# Designing a nanobody against a phage tail terminator protein

The target was a phage tail terminator family protein from the Bacillus cereus group.

Target sequence: MNTNYETENVMQTYEDALVAKLLEIFPTYDIFTAVSGQQLTDNCLVVDIRLSNLQRESESVQRRTIMTDIGVMSTEGEYAVENKLMSITHLSFGNITKVIKSARFNKVDGLYHLTFSIYLTEIL

Starting nanobody (both chains numbered sequentially): QVQLVESGGGLVQAGGSLRLSCAASGFTFSVWRMEWYRQAPGKEREGVAYITQGGHGTRYADSVKGRFTISRDNAKNTVYLQMNSLKPEDTAVYYCNVDRGRFLGKGRNYWGQGTQVTVSA

All structures and outcomes described here are a computer model's predictions, and none was verified by measurement.

## Design 1: G101V

Binder G101, in CDR3, only grazed target A34. With G101V introduced, the predicted affinity fell sharply. The model found no reliable pose, perhaps because a branched side chain distorted the loop. The starting design remained the current lead.

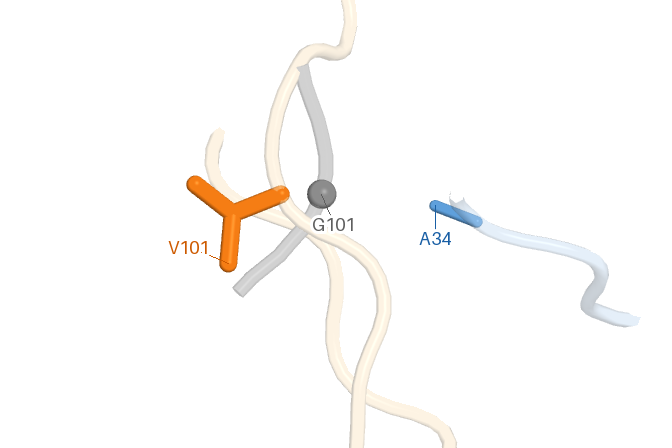
G101V near target A34, with the variant laid onto the earlier design's pose; old side chains are gray, new ones orange and target residues blue. The close-ups each come from a single predicted structure, whose polar contacts are dashed; some don't hold up in repeat predictions, and the text doesn't count them.

## Design 2: T52A

Binder T52, in CDR2, rested against D30 on a target strand. Once T52A was introduced, the nanobody became a tighter binder in the model. Alanine scarcely reached D30, but binder Y50 gained a hydrogen bond to that residue, and binder R33 gained one to the backbone of target I31. The smaller side chain probably let its neighbors settle against the strand. This design became the current lead.

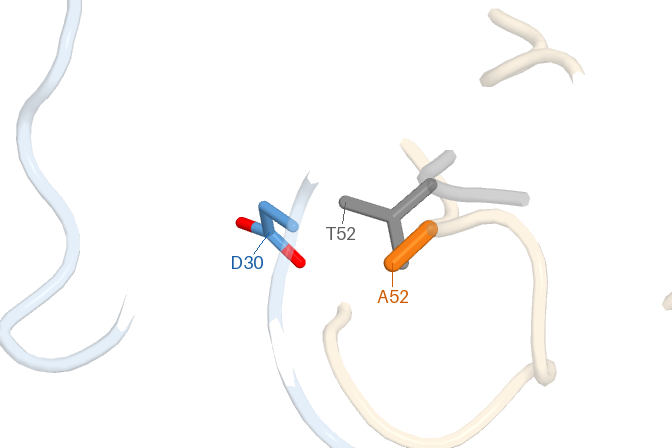
T52A beside target D30.

## Design 3: G101K

Lysine replaced binder G101, which lay at the edge of target A34. The predicted result of G101K was a loss of binding. Lysine found no lasting partner. Binder G57 and R100 made new contacts, but both hydrogen bonds gained with T52A disappeared, as did one from the binder's R100 backbone to target T33. The pose seemed to have shifted unfavorably, and the mutation was dropped.

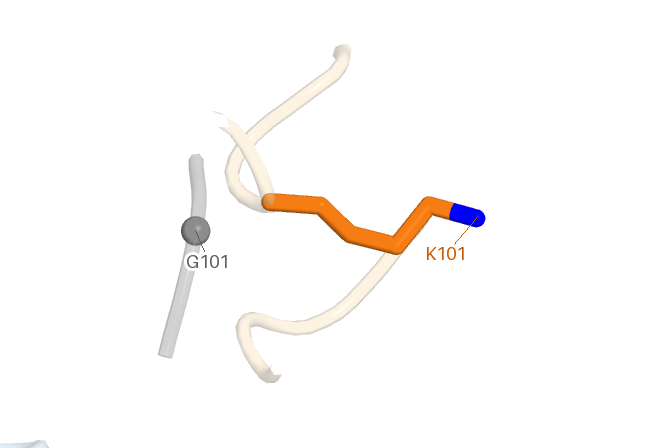
G101K, with the old binder laid onto the new pose and no target residue close enough to draw.

## Design 4: R100L

Binder R100, in CDR3, hydrogen-bonded through its backbone to target T33. With R100L introduced, the computed affinity dropped steeply, and the current lead was kept. No credible pose emerged. Leucine retains the same backbone groups, so the cause may have been an altered loop shape or the loss of positive charge near acidic target E15 and D16.

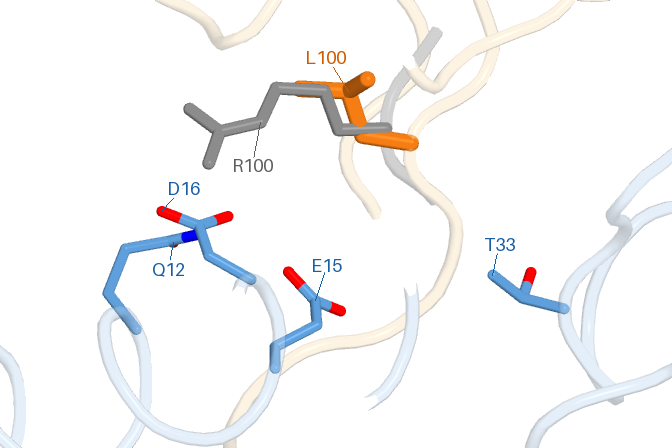
R100L with target Q12, E15, D16 and T33.

## Design 5: G101P

Proline took the place of binder G101 and its faint contact with target A34. Once G101P was introduced, the nanobody was predicted to bind neither more tightly nor more weakly. Proline made no stable contact. Binder R102 gained hydrogen bonds to the backbones of target T33 and I49, while the R100 backbone bond and binder K106's salt bridge to target E8 were among the losses. These changes apparently balanced, and the current lead stood.

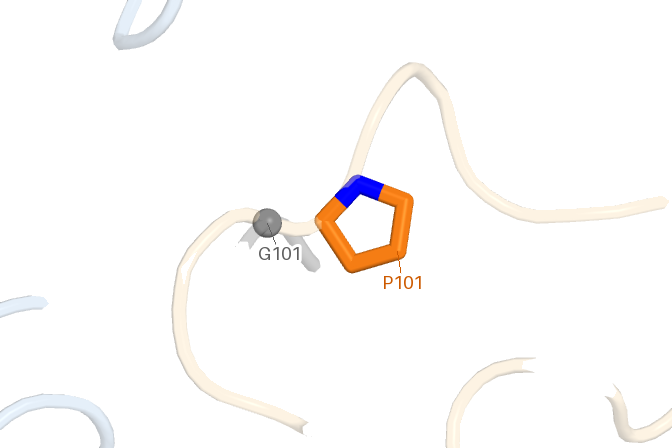
G101P, with the old binder laid onto the new pose and no target residue near enough to show.

## Design 6: Y50F

Binder Y50, in CDR2, lay against target D30 and hydrogen-bonded to it. When the binder took on Y50F, the model indicated a loss of binding. Without the hydroxyl, the ring barely reached D30, and binder R33 lost its bond to target I31. The hydroxyl probably helped secure this part of the interface, and tyrosine was retained.

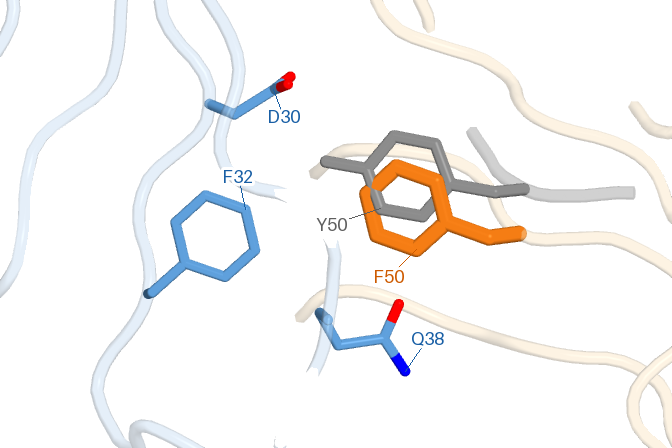
Y50F with target D30, F32 and Q38.

## Design 7: Q53W

Binder Q53, in CDR2, touched target L23 and I31 and hydrogen-bonded to the I31 backbone. With Q53W introduced, the predicted affinity fell greatly. The model could not place the binder with confidence. Tryptophan was probably too bulky for a site where slender glutamine supplied both packing and a polar contact. Glutamine stayed.

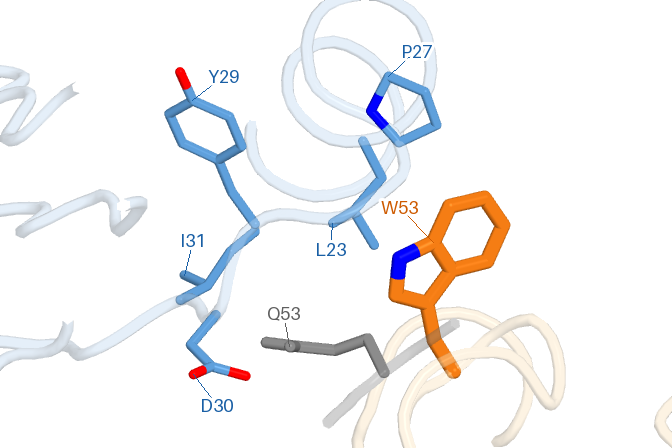
Q53W with target L23, P27, Y29, D30 and I31.

## Design 8: G54L

Binder G54, in CDR2, had no persistent contact with the target. Once G54L was introduced, the nanobody became a tighter binder by prediction. Leucine nestled against target L23 and P27, and binder H56 gained a hydrogen bond to the backbone of target Y29, although Q53 stopped packing against target I31. Covering this nonpolar patch likely accounted for the gain. The design, carrying T52A and G54L, became the current lead.

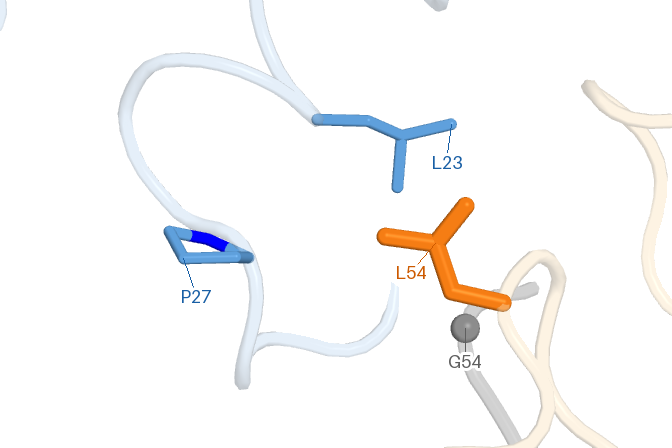
G54L with target L23 and P27.

## Design 9: D99L

Binder D99, in CDR3, only brushed target S36. The expected result of D99L was a large loss of binding. Leucine made no lasting contact. Binder R102 moved against target T33 and A34, but the R100 backbone bond, binder L104's packing against target M11 and binder R108's salt bridge to target E15 all vanished. Aspartate may have supported the loop's shape, and it was kept.

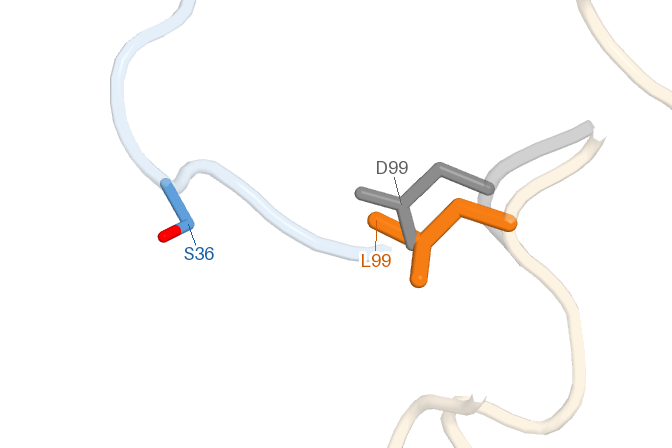
D99L near target S36.

## Design 10: R108S

Binder R108, in CDR3, formed a salt bridge with E15 on a target helix. With R108S introduced, the modelled affinity fell steeply. Short, uncharged serine did not engage the target, and binder R100 and L104 lost their respective contacts with target T33 and M11. The salt bridge probably anchored the wider loop. The current lead was unchanged.

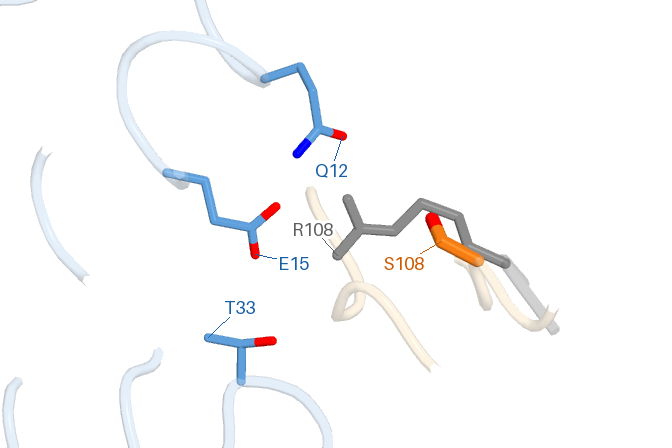
R108S with target Q12, E15 and T33.

## Design 11: L54W

Binder L54 covered target L23 and P27. Once L54W was introduced, the nanobody became a much weaker binder in the model. Tryptophan lay instead against target T28 and Y29, hydrogen-bonding to the Y29 backbone and to D30, while binder H56 lost its own bond to Y29. The new contacts apparently could not make up for leaving the nonpolar patch, and leucine stayed.

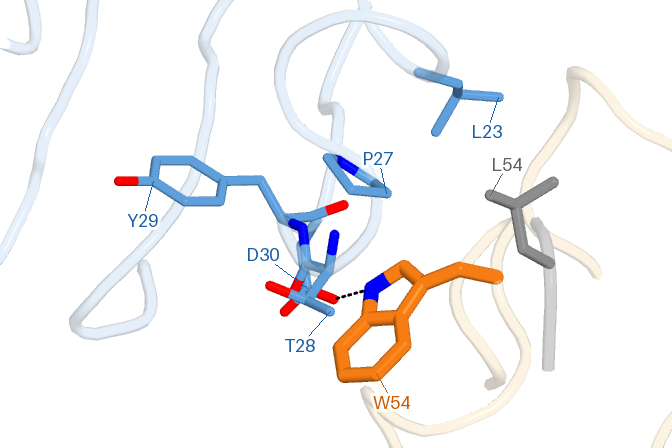
L54W with target L23, P27, T28, Y29 and D30.

## Design 12: D99F

Phenylalanine replaced binder D99, which lightly touched target S36. When the binder took on D99F, the prediction was a severe loss of binding. The ring reached target A34, but binder R33, R100 and L104 lost contacts with target I31, T33 and M11, respectively. As with D99L, a hydrophobic replacement seemed to unsettle CDR3. The mutation was discarded.

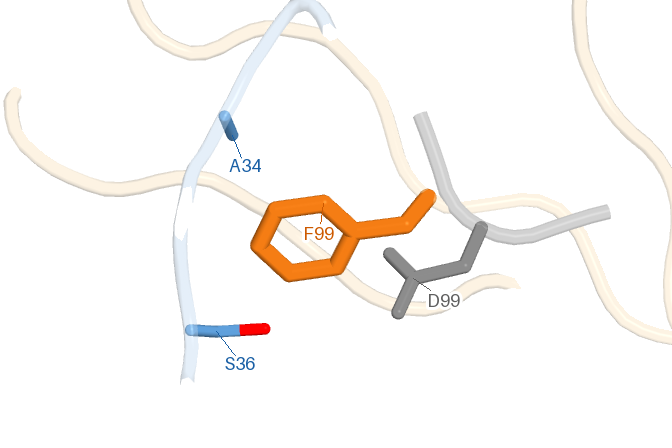
D99F with target A34 and S36.

## Design 13: R108D

This mutation reversed the charge of binder R108, the partner of target E15. With R108D introduced, the computed affinity dropped markedly. Aspartate made no stable contact and was probably repelled by E15. Binder R102 found a salt bridge to target D48, but the R33 and R100 hydrogen bonds were lost, along with binder F103's packing against target E15. Arginine was retained.

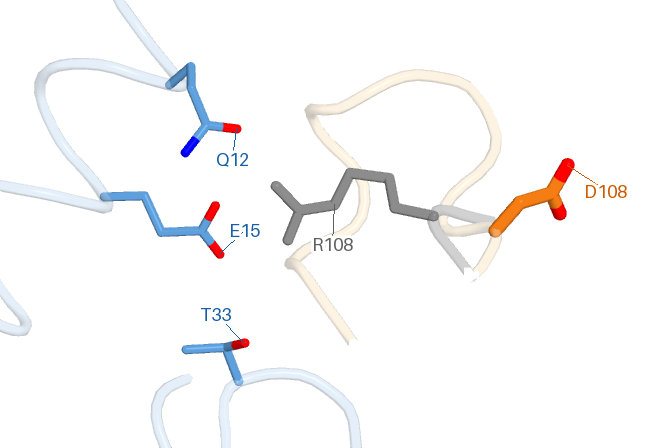
R108D with target Q12, E15 and T33.

## Design 14: F103L

Binder F103, in CDR3, packed against target M11, E15 and I49. Once F103L was introduced, the nanobody became a tighter binder in the prediction. Leucine lay against target M11 and Q12, and binder H56, over in CDR2, gained a hydrogen bond to target D30. The smaller side chain may have fitted the helix better, letting the whole binder settle. This design became the current lead, adding F103L to T52A and G54L.

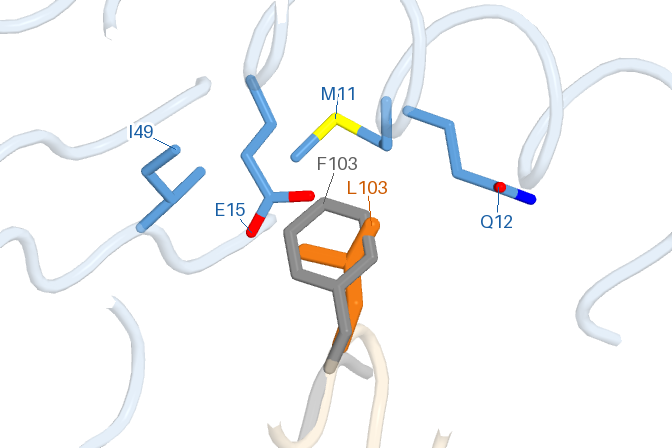
F103L with target M11, Q12, E15 and I49.

## Design 15: L54Y

Binder L54 sat against target L23 and P27. The modelled result of L54Y was a loss of binding. Tyrosine touched only L23. Binder H56 lost its bond to target D30, and binder R100 lost the salt bridges it had made to target E15 and D16 in the current lead. Like tryptophan, tyrosine seemed to fit the patch less well than leucine, which was kept.

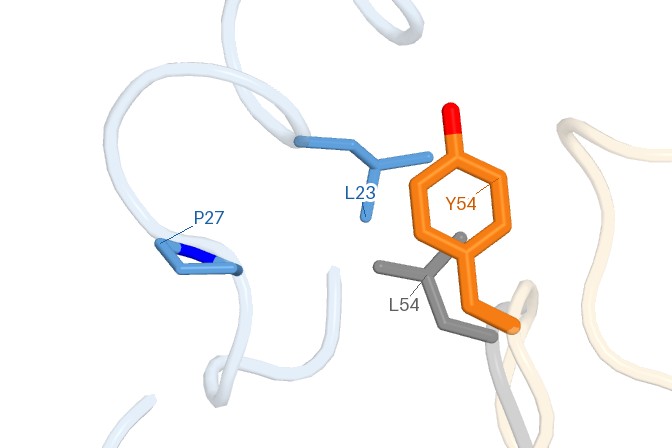
L54Y with target L23 and P27.

## Design 16: R102L

Binder R102, in CDR3, barely reached target A34. With R102L introduced, the predicted affinity held about steady. Leucine skimmed target T33 and A34, suggesting that this position contributed little directly. Binder R100 lost both salt bridges, and the contacts did not explain why this carried no clear cost. The mutation was not carried forward.

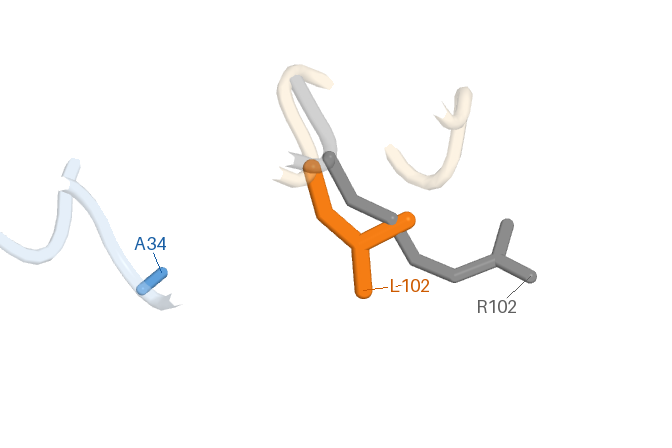
R102L near target A34.

## Design 17: T28V

Binder T28, in CDR1, packed against target D16 and hydrogen-bonded to it. Once T28V was introduced, the nanobody was expected to bind about as tightly as before. Valine, similar in shape, kept the packing without the hydrogen bond, while binder R100 lost its salt bridge to target E15. Shape may have mattered more here than the hydroxyl. The current lead remained in place.

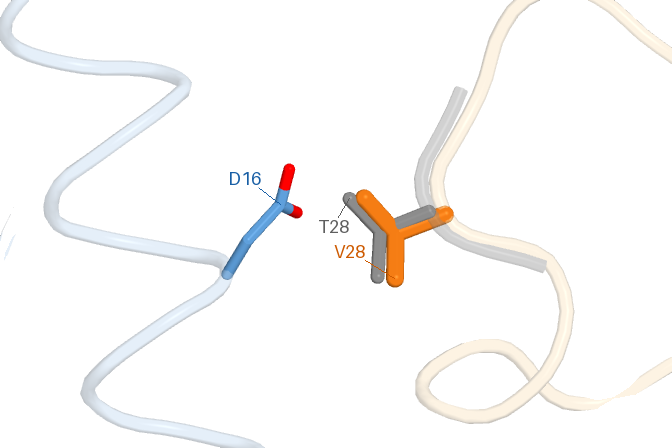
T28V beside target D16.

## The final design

The best design overall was design 14, carrying T52A, G54L and F103L. It was predicted to bind far better than the starting nanobody, with moderate confidence in the modelled interface.

Final sequence: QVQLVESGGGLVQAGGSLRLSCAASGFTFSVWRMEWYRQAPGKEREGVAYIAQLGHGTRYADSVKGRFTISRDNAKNTVYLQMNSLKPEDTAVYYCNVDRGRLLGKGRNYWGQGTQVTVSA

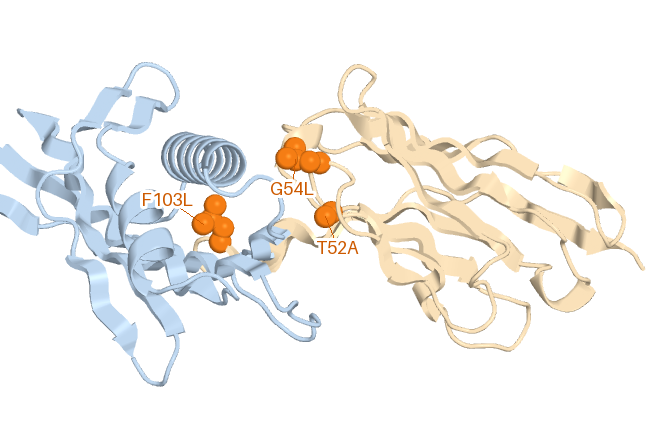
The final complex, with the target pale blue, the binder pale orange and side chains that differ from the start as orange spheres.

## What the target wants from a binder

Along the target's acidic helix, the predictions favored positive charge: binder R108 paired with target E15, and R100 with E15 and D16, although R100's salt bridges could be lost without clear cost. Leucine was preferred to phenylalanine at binder 103, against target M11 and Q12. Binder V31, W32, L104 and K106 also contacted this helix but were never varied.

Along the target's D30 and I31 strand, the predictions favored hydrogen bonds from binder Y50, Q53, R33 and H56, with a small alanine at binder 52. The nonpolar patch at target L23 and P27 was best served by leucine at binder 54.

The predictions argued against aromatic rings at binder 53 and 54, removal of the Y50 hydroxyl, and loss of arginine at 100 or 108. They also disfavored hydrophobic replacements for binder D99 and valine or lysine at 101, positions that hardly touched the target but probably shaped CDR3. Binder T28V, G101P and R102L were tolerated without predicted gain.